# Exploring side-chain swaps in a minibinder against Cas2

The target was the type I-E CRISPR-associated endoribonuclease Cas2 from Pseudomonadota: MSMTIVITRDVEDRYRGFLLSCMPELSPGVYASSNLSRGIRDRLWEVVSDWHSQLRRGSVSMIYEDKNQPSGLMVESVGAPAREIVDFDGFYVSLKRN

The starting design was an 80-residue minibinder: GLTREEALKLLREAARETAEEFSGLSLRERVERLVYNNGGFFVWEVGKEVLIELLVEVFPEFTAEEMREILEAREEAVRQ

Structure prediction before any mutation:
């Protein structure tokens, strides 16, 4: 079982239409699925990140379980103020770069 | 875009993961879970009719009519 969370902010309506087709919306702009396959998750990210590269509006972040990561979590994002995942004594933590 | 070949590969991968995740369920129940959890992505990427074709290719135990019924039940459930 693999949890995937997608969080959008200030994006075009196509993002919502697409994400709702794939996973339930838990609150405005927040989507989650416990059963999305890895290949589909990766393709979903390709779609939304490609849209963002062309439309350049808002932000999208995707968080999912990744057993190959020491923390067990992967975070991908586009369009937000950058966040860094850094290794702090063997723990991954998220830092804002504002 | 997603080609038919790419979609088939993703569908087979999703089917394998579904079989592993829900190994205690029947084949029919696993297909229903697969379509419920992933069908929307495929409808968006390749369309409903192509998805039905791919589902029958991956699961030849089912007819296109049966796959359509499963997909339409998902569409109804998601709408509610």
């Amino acid at each position: 079982m693999s949890m995937t969370i997608v969080i959008t902010r200030d994006v075009e309506d196509r993002y919502r239409g697409f994400l709702l087709s794939c996973m339930p919306e838990l609150s405005p702009g927040v989507y989650a699925s416990s059963n999305l396959s890895r290949g589909i998750r990766d393709r979903l990210w390709e779609v939304v990140s490609d849209w963002h590269s062309q439309l350049r509006r808002g932000s999208v972040s995707m968080i999912y379980e990744d057993k190959n990561q020491p923390s067990g979590l992967m975070v991908e994002s586009v369009g937000a103020p950058a966040r860094e995942i850094v290794d702090f004594d063997g723990f991954y933590v998220s830092l804002k770069r504002n | 875009g997603l080609t038919r070949e790419e979609a088939l590969k993703l569908l087979r991968e999703a089917a394998r993961e579904t079989a592993e995740e829900f190994s205690g369920l029947s084949l029919r129940e696993r297909v229903e879970r697969l379509v419920y959890n992933n069908g929307g992505f495929f409808v968006w990427e390749v369309g409903k009719e192509v998805l039905i074709e791919l589902l029958v290719e991956v699961f030849p135990e089912f007819t296109a009519e049966e796959m359509r019924e499963i997909l339409e039940a998902r569409e109804e459930a998601v709408r509610q």

The site on Cas2 included loop residues Met1, Cys22 and Ser34 through Ser37, a helical patch around Phe18 and Ser21, and a helix bearing Arg38, Gly39, Ile40, Arg43, Leu44 and Val47. The binder faced it mainly with helices 1 and 2.

Every structure and binding effect described here was computed, not measured. Each step applied swaps to the best design so far, called the incumbent. Residues belong to the binder unless identified as the target's.

## 1. Ala14→Ile

The binder with Ala14→Ile was predicted to bind less avidly than the starting design, which stayed the incumbent. Ala14, in helix 1, had only grazed target Ser37 and Ile40. With isoleucine, the binder could not be placed reliably, perhaps because a branched side chain needed more room than was available.

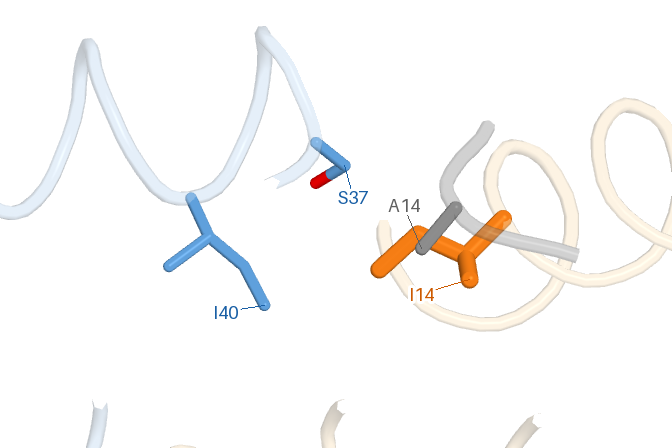
Ala14→Ile is shown beside target Ser37 and Ile40, with the old side chain gray, the new one orange and target residues blue. Dashes in these pictures mark polar contacts in a single prediction; the text counts only contacts that most of the models share.

## 2. Asn38→His

With Asn38→His, the target was predicted to be better engaged, and this design became the incumbent. Asn38, in helix 2, had rested against target Ile40. Histidine kept that contact, reached target Leu36 and Ser37, and hydrogen-bonded to the backbone of target Asn35. Its ring plausibly suited this loop by combining a flat packing surface with polar nitrogens. Phe41 also gained a main-chain hydrogen bond with target Ser21.

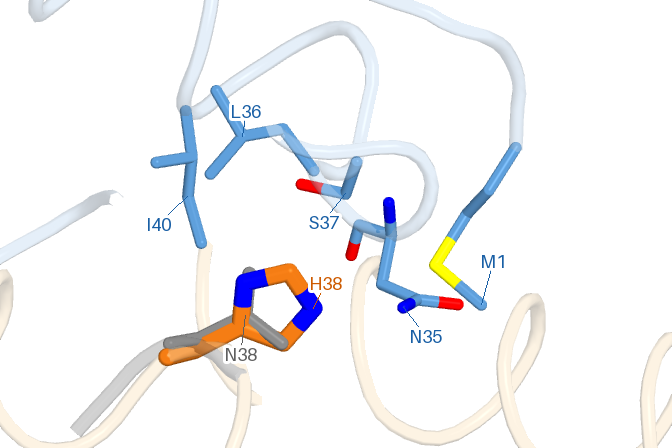
Asn38→His is shown with target Asn35, Leu36, Ser37 and Ile40.

## 3. Glu17→Lys + Asn37→Asp

The modelled interface with Glu17→Lys + Asn37→Asp was about as good as the incumbent's, so neither swap was kept. In helix 1, Lys17 extended glutamate's contact with target Ser37 to target Asn35 and Leu36. In helix 2, Asp37 added a hydrogen bond to an existing contact with target Asn35. These extra contacts brought no net gain, possibly because burying charged groups costs hydration.

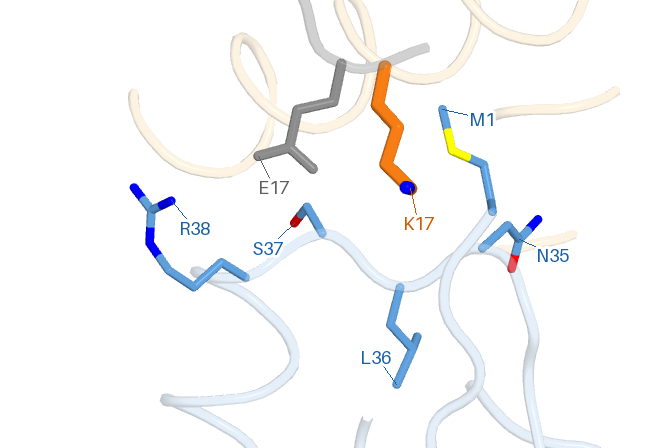
Glu17→Lys is shown along target Asn35 through Arg38.

## 4. Glu17→Gln + Glu45→Ala

With Glu17→Gln + Glu45→Ala, the computed complex seemed more loosely bound, and the incumbent stood. Gln17 touched target Ser37 as glutamate had. Ala45, in helix 2, gave up the salt bridge to target Arg43, and Trp44 lost contact with target Trp51. Those losses may have mattered, although Glu6 formed a replacement bridge and neither swap was tested alone.

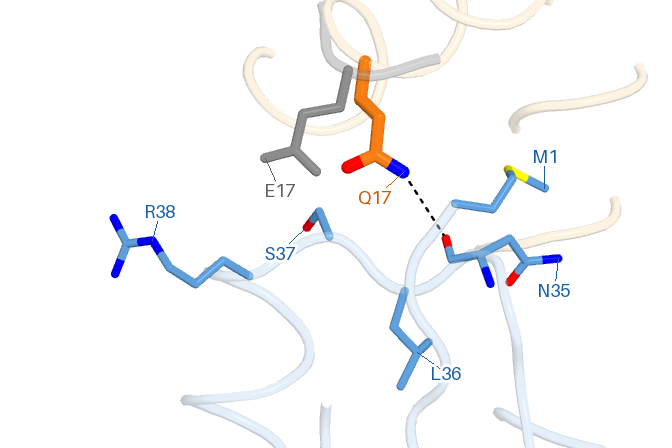
Glu17→Gln is shown near target Met1, Ser37 and Arg38.

## 5. Asn37→Val

Relative to the incumbent, Asn37→Val left predicted complex formation essentially unaffected and was not retained. Valine preserved the contact with target Asn35 and added target Leu36, while Phe41 lost its main-chain bond to target Ser21. The gain and loss may have cancelled.

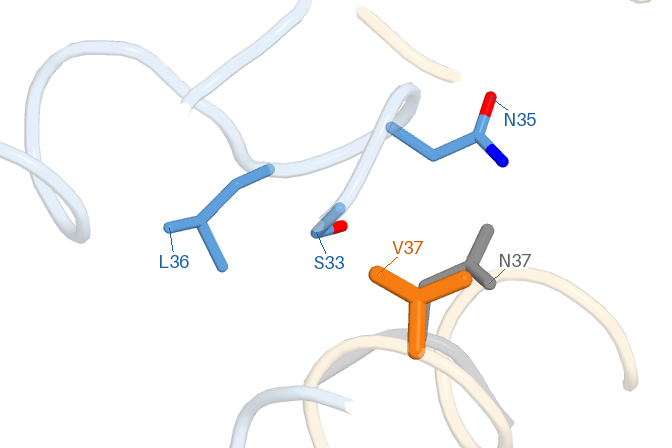
Asn37→Val is shown with target Ser33, Asn35 and Leu36.

## 6. Leu10→Phe + Glu17→Lys

For predicted binding, Leu10→Phe + Glu17→Lys was a large setback from the incumbent and was discarded. These helix 1 positions had lain against target Gly39 and Ser37, respectively; afterward, no dependable arrangement emerged. Because Lys17 had been tolerated in step 3, suspicion fell on a rigid phenyl ring crowding the target helix, though that swap was not isolated.

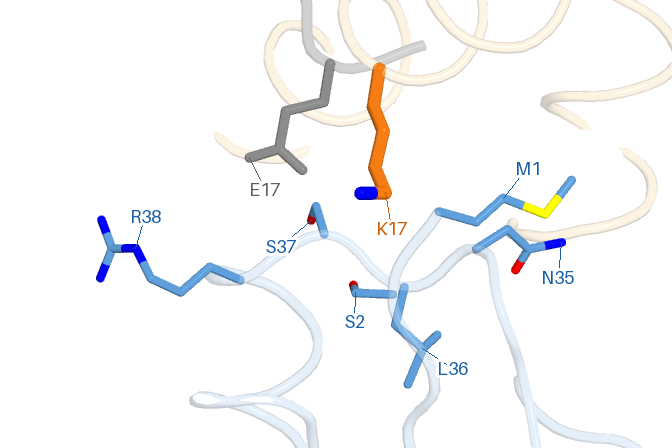
Glu17→Lys is shown with target Met1, Ser2 and Asn35 through Arg38.

## 7. Glu21→Gln + Glu45→Asn

The binder with Glu21→Gln + Glu45→Asn was expected to bind less avidly than the incumbent and was set aside. Gln21, in helix 1, stayed against target Met1 and added a hydrogen bond to target Asn35. Neutral Asn45 lost the bridge to target Arg43 and merely brushed target Phe18 and Val47. The lost charge pair was again a possible contributor.

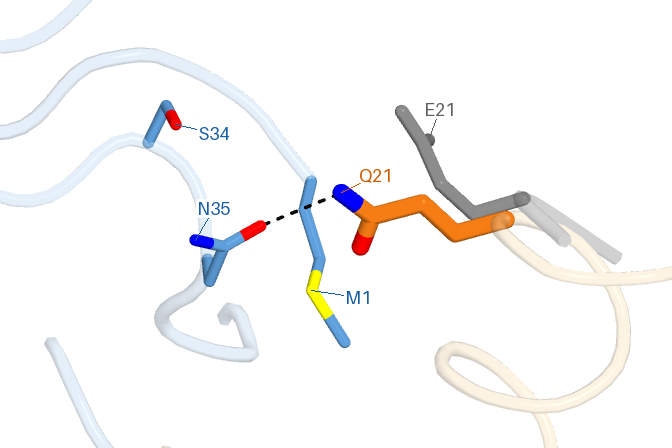
Glu21→Gln is shown beside target Met1, Ser34 and Asn35.

## 8. Arg33→Ile + His38→Asp

With Arg33→Ile + His38→Asp, modelled engagement was worse, so the incumbent remained. Position 33, in helix 2, made no lasting target contact in either form. Asp38 hydrogen-bonded to target Ser37 and still touched target Ile40, but lacked histidine's contacts with target Asn35 and Leu36. The Glu45 salt bridge also disappeared. Losing the ring seemed the more direct explanation, though an indirect effect from Ile33 remained possible.

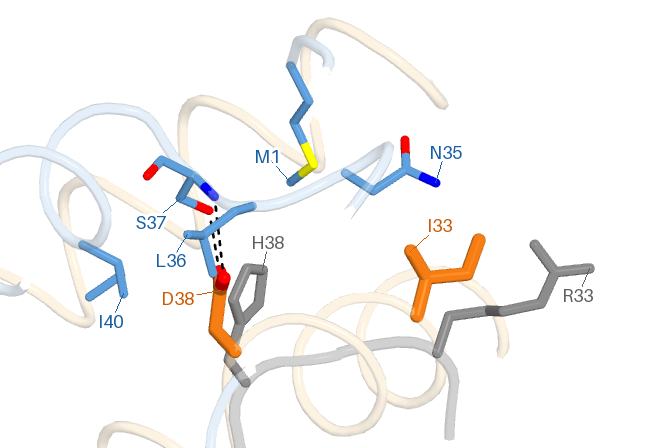
Arg33→Ile + His38→Asp is shown with target Asn35, Leu36, Ser37 and Ile40.

## 9. Asn37→Tyr + Met67→Leu

The predicted interface with Asn37→Tyr + Met67→Leu was better than the incumbent's, and both swaps were carried forward. Where asparagine had simply touched target Asn35, tyrosine also hydrogen-bonded to it, and Phe22 joined in against the same residue. Phe41 lost its main-chain bond to target Ser21. Position 67, in helix 4, had no steady partner on the target before or after. Aromatic packing around target Asn35 offered a plausible explanation, but the credit belonged to the pair.

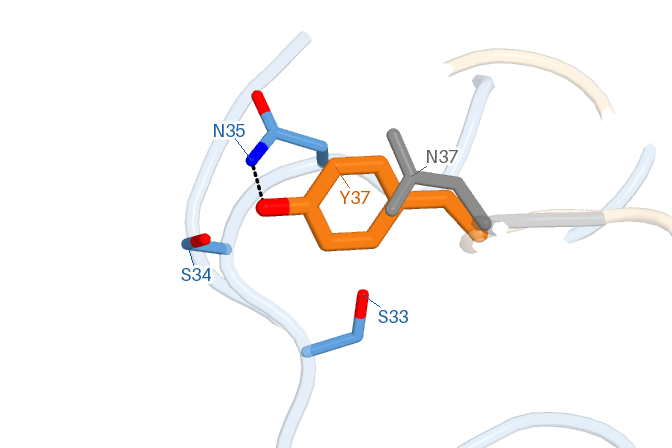
Asn37→Tyr is shown with target Ser33, Ser34 and Asn35.

## 10. Glu21→Met + Glu45→Lys

With Glu21→Met + Glu45→Lys, the modelled complex seemed about as tightly bound, leaving the incumbent in place. Met21 kept the contact with target Met1, while Lys45 abandoned target Arg43 and only skimmed target Val47. The salt bridge was therefore dispensable in this combination. The contacts did not explain why this pair fared better than those in steps 4 and 7.

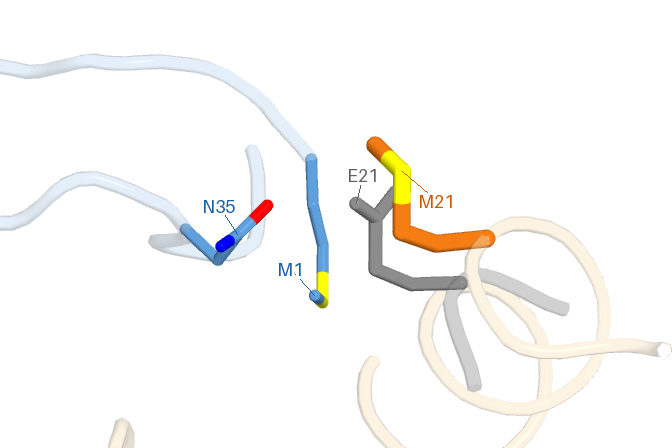
Glu21→Met is shown near target Met1 and Asn35.

## 11. Glu21→Leu

Relative to the incumbent, Glu21→Leu was predicted to disfavor complex formation and was dropped. Leucine still met target Met1 and also reached target Asn35, but His38 lost contact with target Leu36. The branched side chain may have disturbed its neighbor's fit against the loop.

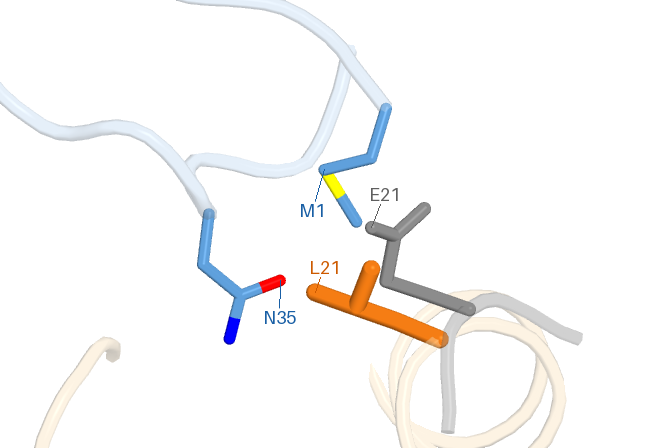
Glu21→Leu is shown near target Met1 and Asn35.

## 12. Phe41→Arg

In terms of computed binding, Phe41→Arg fell far behind the incumbent and was rejected. From helix 2, Phe41 had nestled among target Phe18, Cys22, Ile40 and Arg43. The arginine variant had no trustworthy docking position. A positive charge was presumably ill suited to a largely hydrophobic pocket bordered by another arginine.

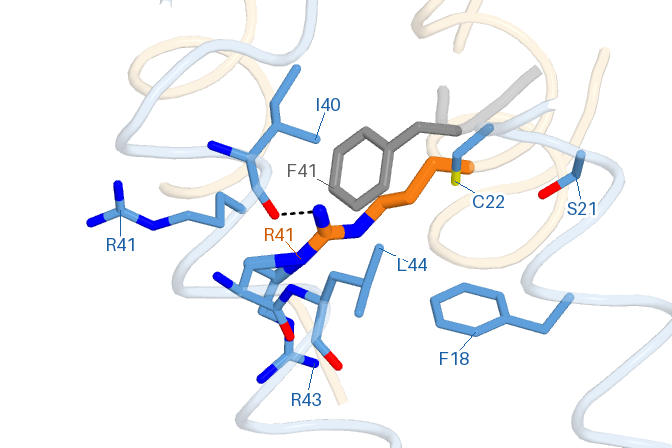
Phe41→Arg is shown among target Phe18, Cys22, Ile40, Arg43 and Leu44.

## 13. Phe22→Ile

The binder with Phe22→Ile was expected to bind less avidly, and the incumbent held. Phenylalanine had reached target Asn35 from a binder loop, whereas isoleucine made no stable contact. Tyr37 lost its hydrogen bond to target Asn35, His38 lost one to the backbone of target Ser37, and Phe41 parted from target Cys22. The ring may thus have braced the wider interface.

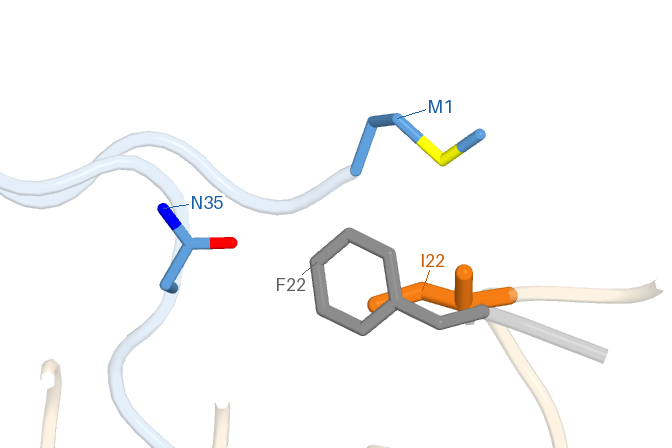
Phe22→Ile is shown with target Met1 and Asn35.

## 14. Glu13→Gln

With Glu13→Gln, predicted engagement roughly matched the incumbent's, and the swap was not kept. Glu13, in helix 1, had grazed target Gly39; glutamine lightly touched that residue and target Arg38. Charge apparently mattered little at this marginal contact.

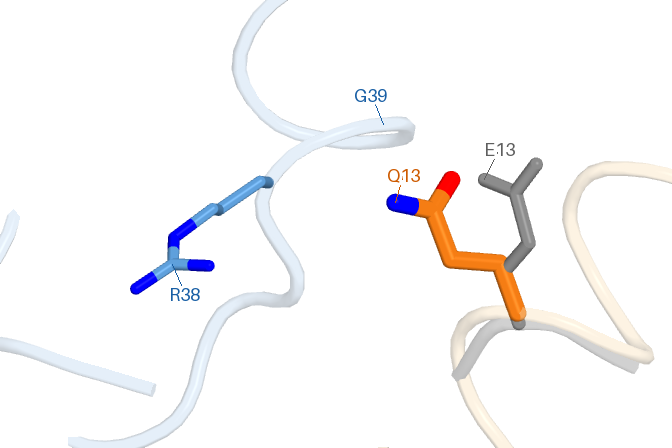
Glu13→Gln is shown beside target Arg38 and Gly39.

## 15. Thr18→Met

The computed interface with Thr18→Met was worse than the incumbent's, so threonine stayed. Methionine turned a glancing contact between helix 1 and target Met1 into fuller packing. However, Phe22 left target Asn35, and His38 lost its bond to the backbone of target Ser37. The longer side chain may have displaced more useful interactions.

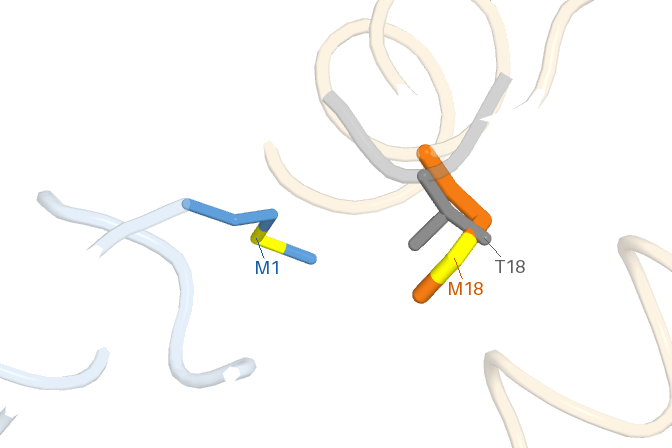
Thr18→Met is shown beside target Met1.

## 16. Ser23→Ala

With Ser23→Ala, the predicted complex seemed about as tight, and the incumbent was unchanged. Neither side chain at this loop position made sustained contact with the target, consistent with a hydroxyl that contributed little.

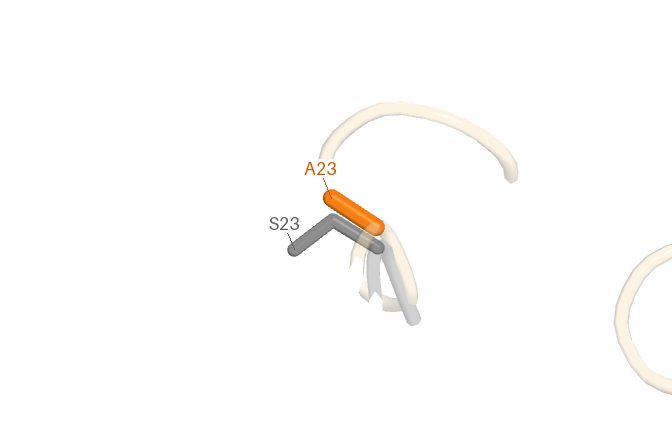
Ser23→Ala is shown with no target residue close enough to draw.

## 17. Val50→Glu + Leu51→Ala

Relative to the incumbent, Val50→Glu + Leu51→Ala was predicted to favor complex formation, and both swaps were adopted. Neither helix 3 position engaged the target steadily before or after, but Phe41 gained contact with target Leu44. Replacing two branched hydrophobic side chains may have let the helices settle differently. The contacts established neither that mechanism nor which swap mattered.

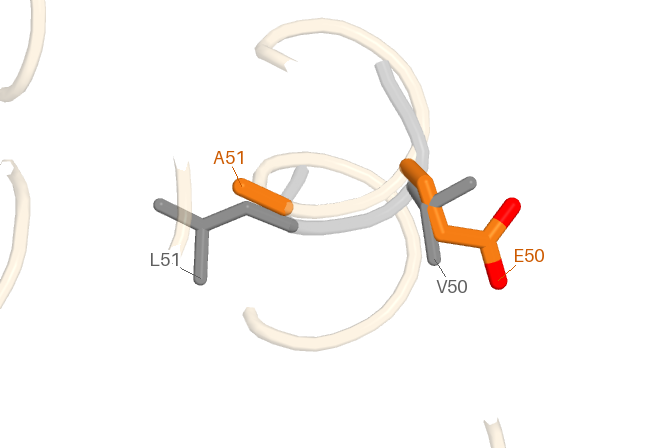
Val50→Glu + Leu51→Ala is shown with no target residue within drawing range.

## 18. Leu2→Met + Arg74→Phe

For predicted binding, Leu2→Met + Arg74→Phe was a move backward from the incumbent and was not kept. Met2, in the N-terminal loop, leaned on target Arg43 as leucine had. In helix 4, Arg74 had hydrogen-bonded to the backbone of target Ser21, which a phenyl ring could not do. That loss was the likelier cause, though the swaps were not separated.

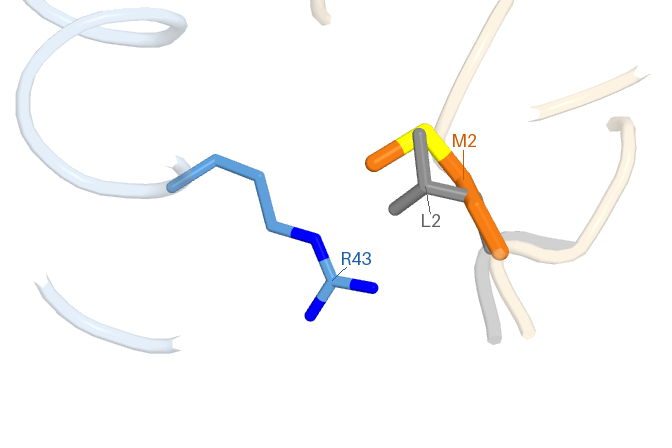
Leu2→Met is shown beside target Arg43.

## The resulting design

The best design came from step 17 and carried Asn37→Tyr + Asn38→His + Val50→Glu + Leu51→Ala + Met67→Leu. Its predicted binding was far better than the starting design's, and its interface was modelled with confidence.

Its sequence was: GLTREEALKLLREAARETAEEFSGLSLRERVERLVYYHGGFFVWEVGKEEAIELLVEVFPEFTAEELREILEAREEAVRQ

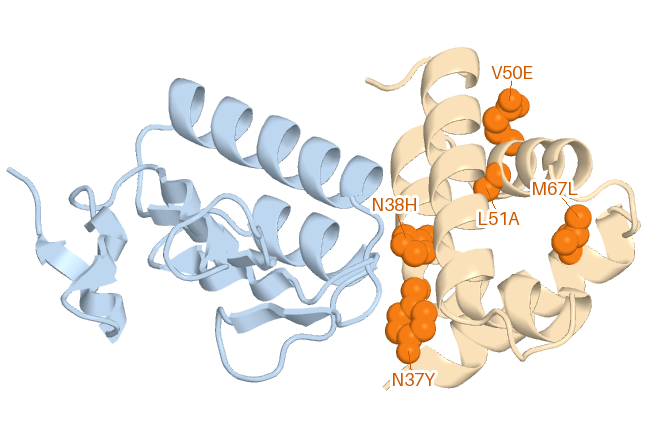
The whole complex is shown with the target pale blue, the binder pale orange and the side chains that differ from the start as orange spheres.

## What this target wants from a binder

The predictions favored an aromatic core on helix 2: Phe41 among target Phe18, Cys22, Ile40 and Leu44, flanked by the untested Phe42 and Trp44. Along the target's Asn35–Ser37 loop, they favored rings that both packed and hydrogen-bonded, namely His38 and probably Tyr37, supported by Phe22.

At the edges, they leaned toward a hydrogen-bond donor at position 74 for target Ser21 and glutamate at 45 opposite target Arg43, although both inferences came from paired swaps and the salt bridge was once lost without net cost. Away from the interface, Glu50 and Ala51 helped as a pair.

The predictions argued against arginine at 41, isoleucine at 22, leucine at 21, and extra bulk at 14, 18 and probably 10. Added contacts were no guarantee of better predicted binding, especially when they loosened the hold of His38 on the target loop.